# Designing a Two-Helix Binder: Worked Problems on a DUF3887 Protein

The target is a DUF3887 domain-containing protein from Adhaeribacter.

Target sequence: MKRLFFVFALVLFTQVWSLASNPLSSSLPNIPAERGTATVNELANVVFTAVQANDFEQLPLYVPTDTELATLKKQASEDMLAVLEGLTSEAITSSLKESFETVIREGISKTLNLTELTLADVRTGTNSAKNKAMIPVTATLSTRTNQSFPLRFEALKINGRYFLFQRMAWQSAN

Starting binder sequence: SMSPEEIKALKKMLKKMLFIIFQKFLDAVDKNPDFSPEEKERIKKAFAKIIIELIDEVDGIGQ

Here is the predicted structure of the unmutated complex.
């Protein structure tokens, strides 16, 4: 009984410390944000920050709306239309959430201290000829001991801005 | 007696607490000079398994 209270007290104390840190960030300029990110590197940093904090709620803002998906569908190749057919913003967000939770669970299984990772590198893969609006991204996360853990996800380019698609995963060692 | 929305919020809060506990435990093990690197990995893996099992139990709340 008493040892369980110490564990709960430690957890609550840690949450208070998190709330007390870094009030200076609230003084940043309040520039109206365009939807999506200007670069893939910015999008990778958004994904990294969410994973580092185990906070999925940072990501839905970067999922395209149904309106943005409709814009993409008007410009998409026949193969990309097949990928997008029947997908809603809600379905993409739900799939992204499921894969995010798998990434967190696998990070725990690997005994990674996710809060201490850094974003070491961001690379884009080559678009397939069939899915040119979908850009594979690898965000390489590093431990304090310089072990590398590549995190893959997909970016959608819509009107020159970058958005999240439905999946992320640790890159397999193979 | 809890609504589905309240159960969802409770699950989210409990999983965040388990995540924080796990991360603090990893840091404490890594900083302990009394353990060999092999002992540190065994201890961390054993605790990771417990945390995953607790997350699974939390996901089952309200079933």
């Amino acid at each position: 009984m008493k040892r369980l209270f110490f564990v709960f007290a430690l957890v609550l104390f840690t949450q208070v410390w998190s709330l007390a840190s870094n009030p200076l960030s609230s003084s940043l300029p309040n520039i109206p944000a365009e939807r999506g990110t200007a670069t893939v590197n910015e999008l990778a940093n958004v994904v990294f920050t969410a994973v580092q904090a185990n906070d999925f709620e940072q990501l839905p803002l970067y999922v395209p709306t149904d309106t943005e998906l409709a814009t993409l569908k008007k410009q998409a190749s026949e193969d990309m239309l097949a990928v997008l057919e029947g997908l809603t913003s809600e379905a993409i967000t739900s799939s992204l959430k499921e894969s995010f939770e798998t990434v967190i669970r696998e990070g725990i299984s690997k005994t990674l201290n996710l809060t201490e990772l850094t974003l070491a590198d961001v690379r884009t893969g080559t678009n397939s000829a069939k899915n040119k609006a979908m850009i594979p991204v690898t965000a390489t996360l590093s431990t304090r001991t310089n072990q590398s853990f590549p995190l893959r996800f997909e970016a959608l380019k819509i009107n020159g801005r970058y958005f999240l698609f439905q999946r992320m995963a640790w890159q397999s060692a193979n | 007696s809890m609504s589905p929305e309240e159960i969802k919020a409770l699950k989210k809060m409990l999983k965040k607490m388990l995540f924080i506990i796990f991360q603090k435990f990893l840091d404490a093990v890594d900083k302990n000079p009394d353990f060999s690197p092999e002992e540190k990995e065994r201890i961390k893996k054993a605790f990771a398994k417990i945390i995953i099992e607790l997350i699974d139990e939390v996901d089952g709340i309200g079933q």

Every structure and every outcome below is a computed estimate drawn from predicted interfaces; none has been measured.

## 1. K12Y and K15R

Problem: The starting design is the first parent. On its first helix, Lys12 forms a salt bridge with the target's Glu57, while Lys15 only grazes Glu101. Tyrosine replaces the first and arginine the second. Does binding change?

Solution: No clear change is predicted, so the parent stays as it is. Tyr12 packs on Glu57 and hydrogen-bonds to Asp55, and Arg15 forms a salt bridge with Glu101, though it also sits near the like-charged Lys97. Perhaps the new contacts merely offset the loss of a positive charge opposite Glu57.

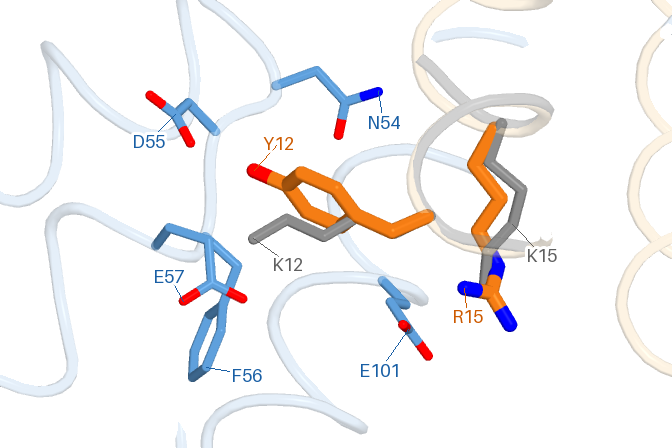
Close-up of K12Y and K15R, with the old side chains gray, the new ones orange and the target's Asn54, Asp55, Phe56, Glu57 and Glu101 blue. Each close-up shows one of several predicted models, with close polar atoms joined by dashes; only those that persist from model to model count as bonds in the text.

## 2. E41D and I55L

Problem: Both replacements fall on the second helix. In the parent, Glu41 lies at the edge of Thr111, and Ile55 makes only slight contact with the target's Arg105 and Ile108. What follows from a shorter acid at 41 and leucine at 55?

Solution: This candidate is predicted to strengthen binding and becomes the new parent, carrying Asp41 and Leu55. Asp41 has no lasting contact with the target. Leu55 now packs on Arg105, and its backbone hydrogen-bonds to that residue. Leucine matches isoleucine in size and polarity, so a subtle difference in shape may matter here, but the two replacements cannot be separated.

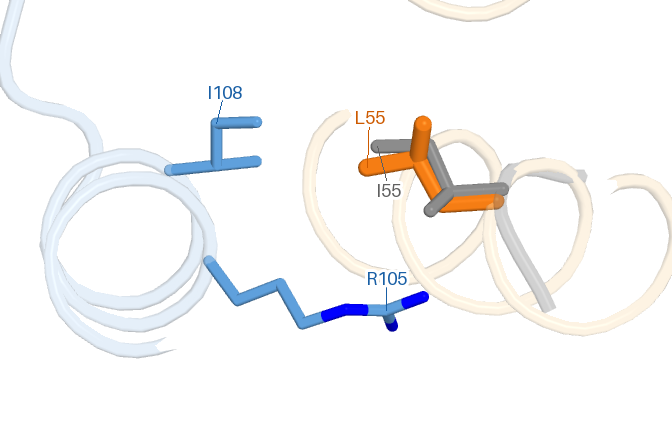
Close-up of I55L beside the target's Arg105 and Ile108.

## 3. K12R, K15R, Q23T and I52L

Problem: In the parent, Lys12 pairs with Glu57 and Lys15 with Glu101. Gln23 packs on Asn113, Leu114 and Thr115, with hydrogen bonds from its backbone to Asn113 and from its side chain to the backbone of Leu114. On the second helix, Ile52 packs on Arg105 and Ile108. Arginine enters at 12 and 15, threonine at 23 and leucine at 52. Is the combination an improvement?

Solution: A predicted gain, and all four replacements are carried forward. The contacts do not readily explain it. Arg12 and Arg15 touch their acidic partners only lightly, and Thr23 keeps the backbone bond to Asn113 but loses the side-chain one. Only Leu52 reaches further, adding Ser109 to its neighbors.

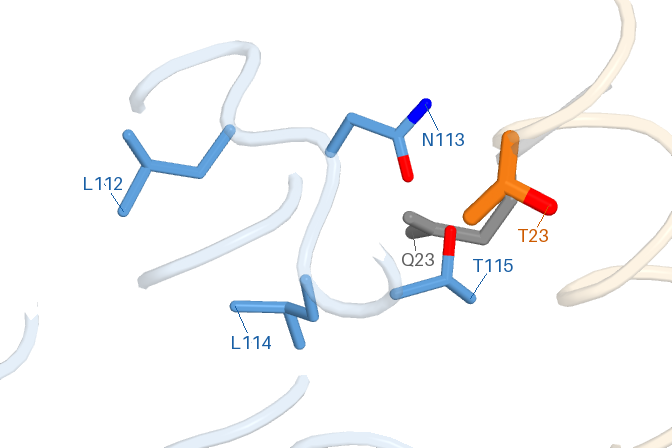
Close-up of Q23T beside the target's Leu112, Asn113, Leu114 and Thr115.

## 4. L26K and D56K

Problem: Leu26, on the first helix, packs on the target's Thr111 and Asn113. Asp56, on the second, forms a salt bridge with Arg105. Lysine replaces both. Can the interface accept two more positive charges?

Solution: The complex is predicted to be strongly destabilized, and the parent is kept. Lys26 still packs on Thr111 and Asn113, but Lys56 has no stable partner. New contacts from Lys8 to Glu57, and from Arg12 and Lys16 to Asp55, do not make up the difference. A likely reason is that position 56 now places positive charge near the positive Arg105, though L26K may share the blame.

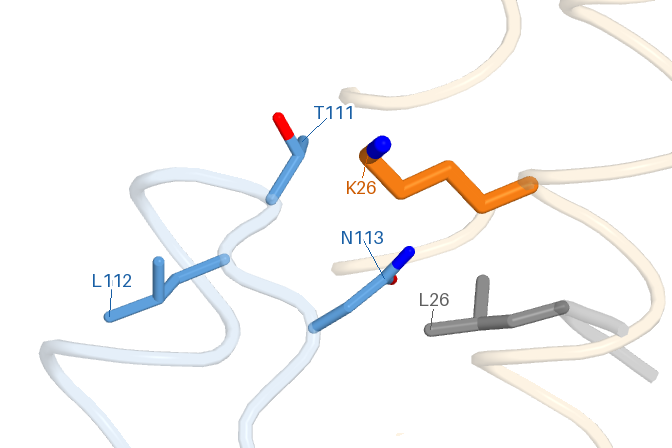
Close-up of L26K beside the target's Thr111, Leu112 and Asn113.

## 5. K24Q, F25Y, K44R and D59A

Problem: Lys24 and Phe25 have no steady contact with the target. Lys44 packs on Thr111, and Asp59 forms a salt bridge with Arg105. The replacements are glutamine, tyrosine, arginine and alanine, in that order. Which of these contacts survive, and does binding?

Solution: Binding is predicted to weaken greatly, so the parent remains. Arg44 still packs on Thr111, and positions 24 and 25 stay without partners. Ala59 merely skims Arg105. The binder also shifts on the target, and Leu26 loses Thr111. Alanine has no charge to offer Arg105, which probably contributes, but four replacements arrive together.

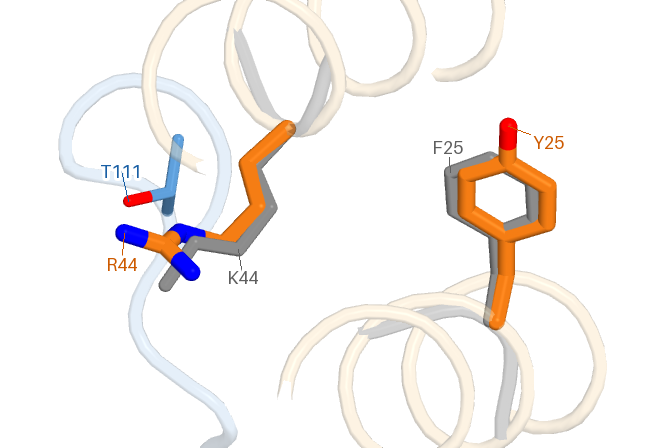
Close-up of K44R and F25Y, with the target's Thr111.

## 6. M17W and L52Y

Problem: Met17 lies on the first helix with only a marginal contact to the target's Val16. Leu52, on the second, packs on Arg105, Ile108 and Ser109. Both give way to larger aromatic residues. Does extra size help?

Solution: A large predicted loss; the parent is unchanged. Trp17 finds no dependable contact, while Tyr52 holds on to Arg105 but loses Ile108 and Ser109, and the binder's placement shifts. Tyrosine is bulkier and more polar than leucine, which may suit it poorly to the surface around Ile108. The effect of M17W is not isolated.

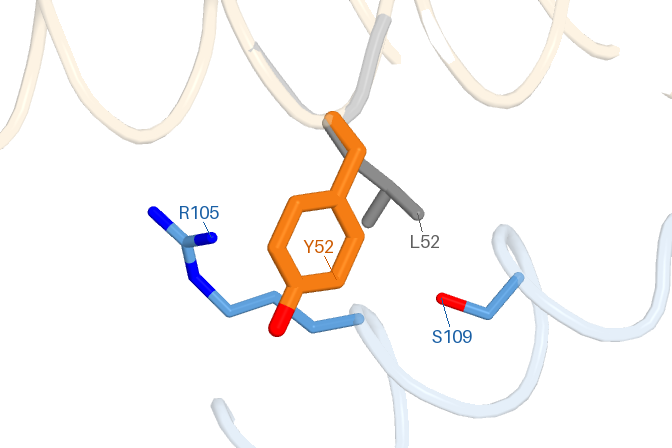
Close-up of L52Y beside the target's Arg105 and Ser109.

## 7. M13F and F22Q

Problem: Met13 has no steady contact with the target, whereas Phe22, on the same first helix, packs on Ile108. Phenylalanine replaces the methionine and glutamine the phenylalanine. Does moving the aromatic ring pay off?

Solution: It is predicted to weaken binding, and the parent stands. Phe13 gains packing on the target's Val16 and Leu19, and Gln22 still touches Ile108. As the pose shifts, Lys8 pairs with Glu57 and Arg12 with Asp55, yet the outcome is still a loss. One plausible cause is that a polar amide is a poorer match than an aromatic ring for greasy Ile108.

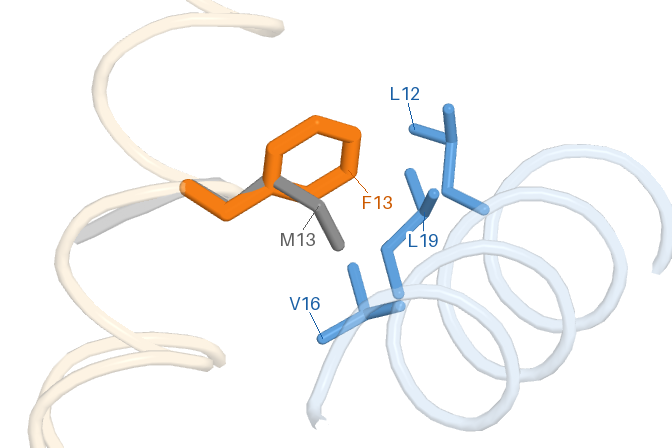
Close-up of M13F beside the target's Leu12, Val16 and Leu19.

## 8. D34G and D59G

Problem: Asp34 sits in the loop between the helices, away from any steady target contact. Asp59, on the second helix, forms a salt bridge with Arg105. Glycine replaces both. What does removing two acidic side chains do?

Solution: The complex is predicted to be destabilized, so neither glycine is kept. Gly59 has no lasting contact. Elsewhere, Arg12 and Lys16 form salt bridges with Asp55, and Phe19 packs on Gln52, without reversing the result. The missing negative charge opposite Arg105 is a reasonable suspect, although D34G is not ruled out.

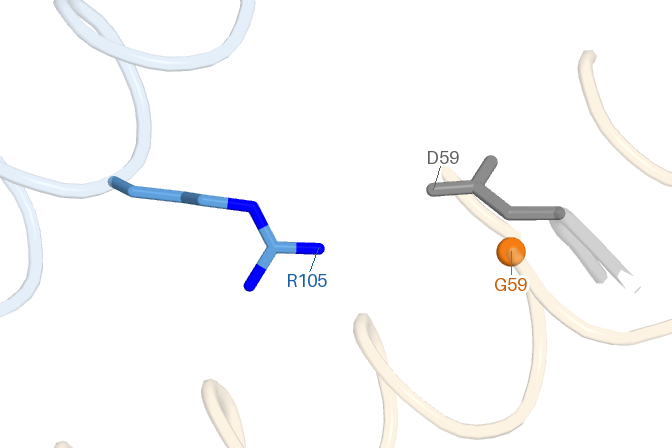
Close-up of D59G beside the target's Arg105.

## 9. K24R and A48S

Problem: Lys24 has no steady partner on the target. Ala48 packs on Ile108 from the second helix. Arginine and serine replace them. Does a small polar group at 48 alter the balance?

Solution: The prediction shows essentially no difference, and the parent is retained. Arg24 makes a fleeting contact with the target's Ser18. Ser48 still packs on Ile108 and adds a side-chain hydrogen bond to that residue's backbone. Serine is nearly as small as alanine, which may be why the site tolerates it.

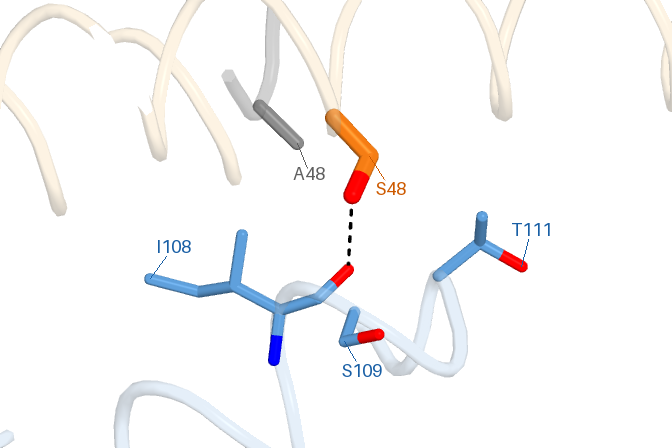
Close-up of A48S beside the target's Ile108, Ser109 and Thr111.

## 10. R15L and F47Y

Problem: Arg15 lightly touches the target's Asn54 and Glu101 from the first helix. Phe47, on the second, has no steady target contact. Leucine and tyrosine take their places. Is the charge at 15 dispensable?

Solution: A predicted loss, so the parent continues. Leu15 retains only a faint touch on Asn54, and Tyr47 gains nothing. The pose moves, bringing Lys8 to Glu57 and Arg12 to Asp55 in salt bridges. Leucine cannot answer the negative charge of Glu101, but that contact was already slight, so the explanation is tentative.

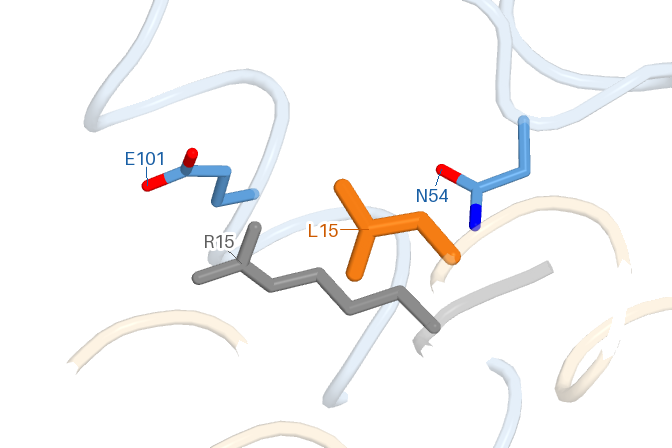
Close-up of R15L beside the target's Asn54 and Glu101.

## 11. E39D and L55F

Problem: Glu39 has no steady contact with the target. Leu55, also on the second helix, hydrogen-bonds to Arg105 through its backbone. The replacements are aspartate and phenylalanine. Does a larger side chain at 55 bring any benefit?

Solution: Predicted binding holds about level, and the parent is not replaced. Asp39 remains without a partner. Phe55 packs on Arg105 and Ile108, but the backbone hydrogen bond is gone. With the pose shifted, Lys16 pairs with Asp55. The wider packing of a larger ring may simply balance the lost bond.

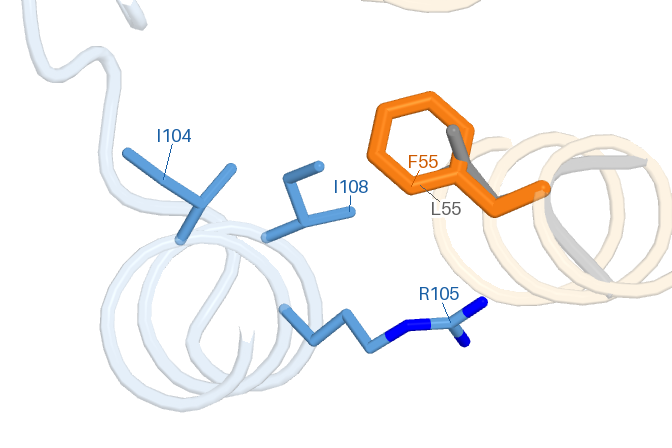
Close-up of L55F beside the target's Ile104, Arg105 and Ile108.

## 12. F19L and L26N

Problem: Both positions lie on the first helix. Phe19 packs on the target's Ala53, Asn54, Leu114 and Thr115, and Leu26 packs on Thr111 and Asn113. A smaller greasy residue enters at 19 and a polar one at 26. How does the interface respond?

Solution: The pair is predicted to stabilize the complex, and the new parent carries Leu19 and Asn26. Leu19 keeps all its old neighbors and adds Ile108, while Asn26 hydrogen-bonds to Asn113. The shifted pose also lets Lys8 form a salt bridge with Glu57, at the cost of backbone hydrogen bonds from Thr23 and Leu55. A polar side chain plausibly suits polar Asn113, but F19L may matter just as much.

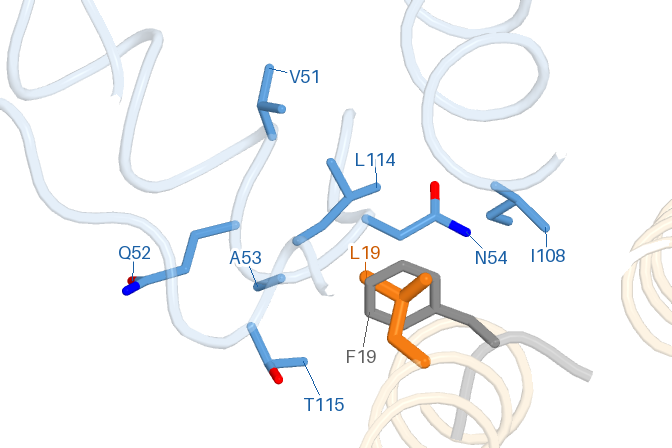
Close-up of F19L beside the target's Val51, Gln52, Ala53, Asn54, Ile108, Leu114 and Thr115.

## 13. K8S and L19F

Problem: Lys8, near the start of the first helix, packs on Glu57 and forms a salt bridge with it. Leu19 packs on Ala53, Asn54, Ile108, Leu114 and Thr115. Serine replaces the lysine, and phenylalanine returns at 19. Which way does binding go?

Solution: It is predicted to weaken, leaving the parent in place. Phe19 actually touches more of the target, adding Gln52 and Ile104, so broader contact alone does not secure a gain. Ser8 scarcely reaches Glu57. Losing the positive charge there is the simplest explanation, though not a proven one.

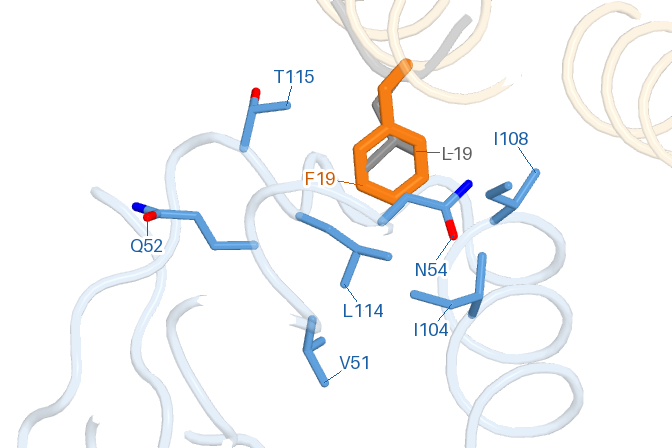
Close-up of L19F beside the target's Val51, Gln52, Asn54, Ile104, Ile108, Leu114 and Thr115.

## 14. R12P and A48L

Problem: Arg12 packs on Asp55 and Glu57 and forms a salt bridge with Asp55. Ala48 packs on Ile108 from the second helix. Proline enters the first helix at 12, and leucine enlarges position 48. Does the complex hold together?

Solution: A large predicted loss, and the parent survives. No reliable arrangement of the two proteins emerges, so the new residues' contacts cannot be read. Uncharged proline cannot replace arginine's pairing with Asp55, which may be part of the cause; the larger side chain at 48 may be another.

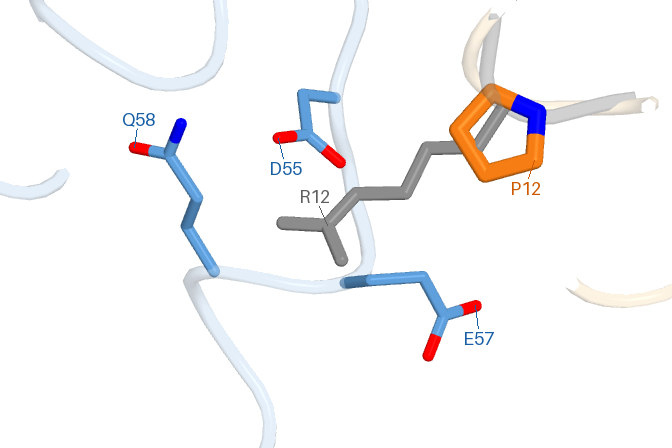
Close-up of R12P beside the target's Asp55, Glu57 and Gln58, placed on the earlier design's pose.

## 15. K8P and F22Y

Problem: Lys8 again holds Glu57 by packing and a salt bridge, and Phe22 packs on Ile108 and Thr111. Proline replaces the lysine, and tyrosine adds a hydroxyl to the ring at 22. Can new hydrogen bonds compensate for a lost charge?

Solution: Apparently not: the complex is predicted to be destabilized, and the parent is kept. Tyr22 preserves its packing and its side chain hydrogen-bonds to the backbones of Ile108, Thr111 and Leu112. Pro8 has no steady contact, and the pose shifts. The absent charge opposite Glu57 may outweigh the added bonds.

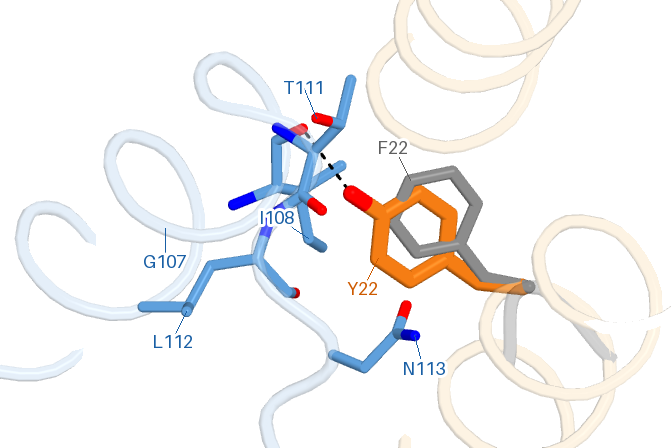
Close-up of F22Y beside the target's Gly107, Ile108, Thr111, Leu112 and Asn113.

## 16. L19M and N26F

Problem: Leu19 packs on Ala53, Asn54, Ile108, Leu114 and Thr115, while Asn26 hydrogen-bonds to Asn113. Methionine and phenylalanine replace them. Does this part of the first helix accept longer or greasier side chains?

Solution: Weaker binding is predicted, so the parent stays. Met19 loses Ile108 and Thr115. Phe26 packs on Thr111 but no longer bonds to Asn113, although Thr23 now does. Phenylalanine's side chain is nonpolar and cannot replace asparagine's hydrogen bond, a likely but not isolated factor.

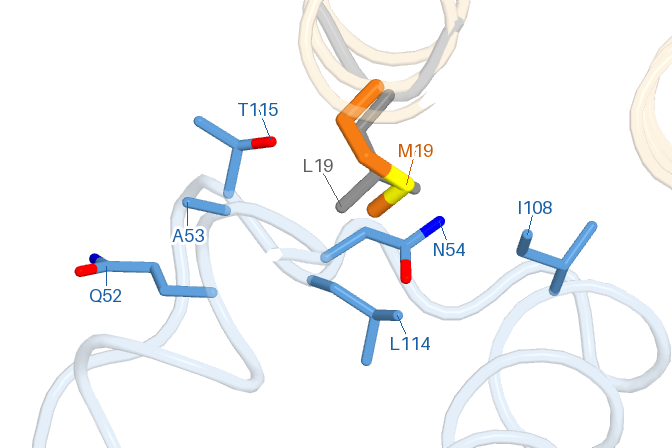
Close-up of L19M beside the target's Gln52, Ala53, Asn54, Ile108, Leu114 and Thr115.

## 17. R12V, R15S, L52Y and D56W

Problem: Arg12 packs on Asp55 and Glu57 and pairs with Asp55; Arg15 packs on Asn54. On the second helix, Leu52 packs on Arg105, Ile108 and Ser109, and Asp56 forms a salt bridge with Arg105. Valine, serine, tyrosine and tryptophan replace them in turn. What remains of the interface?

Solution: Binding is predicted to weaken greatly, and the parent holds. Val12 and Ser15 make only slight contacts, Trp56 none that lasts. Tyr52 hydrogen-bonds to Arg105 but loses Ile108 and Ser109. The pose shifts, and Asp59 loses its salt bridge too. The removal of charged partners is the likeliest common thread.

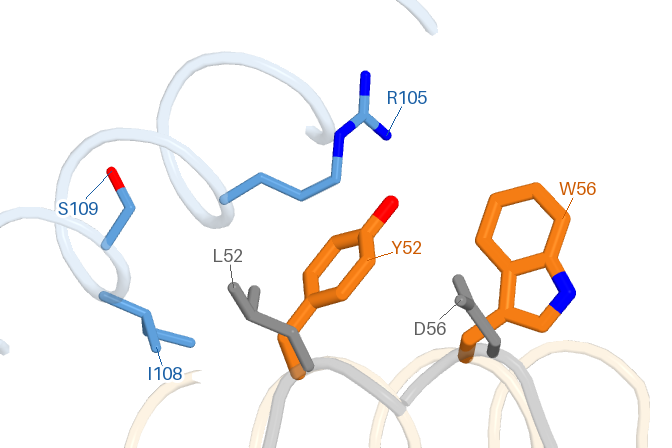
Close-up of L52Y and D56W beside the target's Arg105, Ile108 and Ser109.

## 18. I20A, F22W, N26E and L55I

Problem: Ile20 brushes Thr115, and Leu55 lightly touches Asn54, Ile104, Arg105 and Ile108. Phe22 packs on Ile108 and Thr111, and Asn26 hydrogen-bonds to Asn113. Alanine, tryptophan, glutamate and isoleucine replace 20, 22, 26 and 55. Do the richer side chains at 22 and 26 carry the candidate?

Solution: No; a large loss is predicted, and the parent is unchanged. Trp22 gains Leu112, and Glu26 keeps its bond to Asn113 while packing on it. However, the pose shifts, Leu19 loses Ile108, and Thr23 loses Thr115 and Glu116. Arg15 bonds to Asn54 but now lies near Arg105, where like charges may repel.

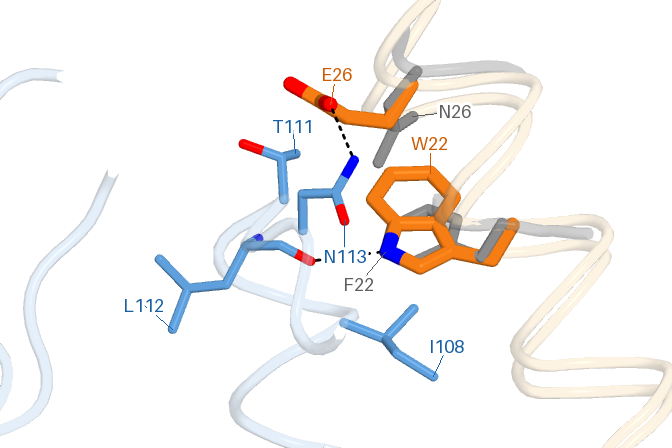
Close-up of F22W and N26E beside the target's Ile108, Thr111, Leu112 and Asn113.

## The design that stands

The best design overall is the parent set by F19L and L26N, which also carries K12R, K15R, Q23T, E41D, I52L and I55L. Its predicted gain over the starting design is large.

Final binder sequence: SMSPEEIKALKRMLRKMLLIIFTKFNDAVDKNPDFSPEEKDRIKKAFAKIILELLDEVDGIGQ

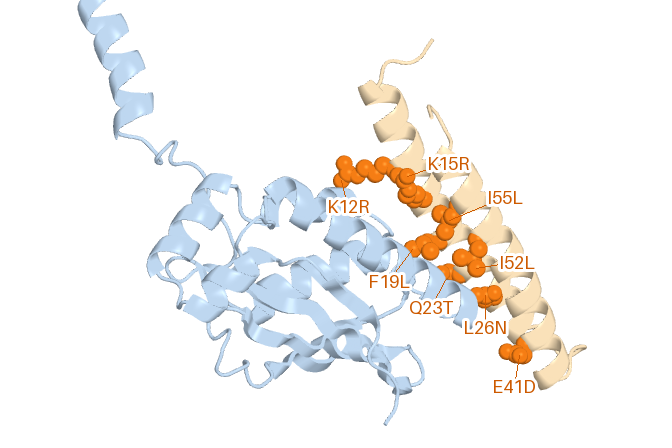
The whole final complex, with the target pale blue, the binder pale orange and the side chains that differ from the start as orange spheres.

## What this target wants from a binder

The predictions favor a greasy center flanked by charge. Around the target's Ile108, they favor leucine at 19 and 52 and phenylalanine at 22. Tyrosine at 52 appears in two candidates with large losses, and glutamine, tyrosine and tryptophan at 22 all accompany losses. Position 48 seems to accept a small residue, either alanine or serine.

The target's Arg105 favors acids. Asp56 and Asp59 both pair with it, and every candidate that replaces either one is predicted to be worse. The target's Asp55 and Glu57 favor positive side chains at 8, 12 and 16, although tyrosine at 12 once made no clear difference. Arginine at 15 is also favored over leucine or serine, for reasons the contacts only partly show.

Near Asn113, asparagine at 26 is the favored choice; lysine, phenylalanine and glutamate there all come with losses.

What to avoid, then, is stripping charge from the edges, adding positive charge near Arg105, or trading a well-fitted greasy residue for a larger one just to gain contacts. Most of these replacements were tried in company, so each lesson is a predicted tendency rather than an isolated effect.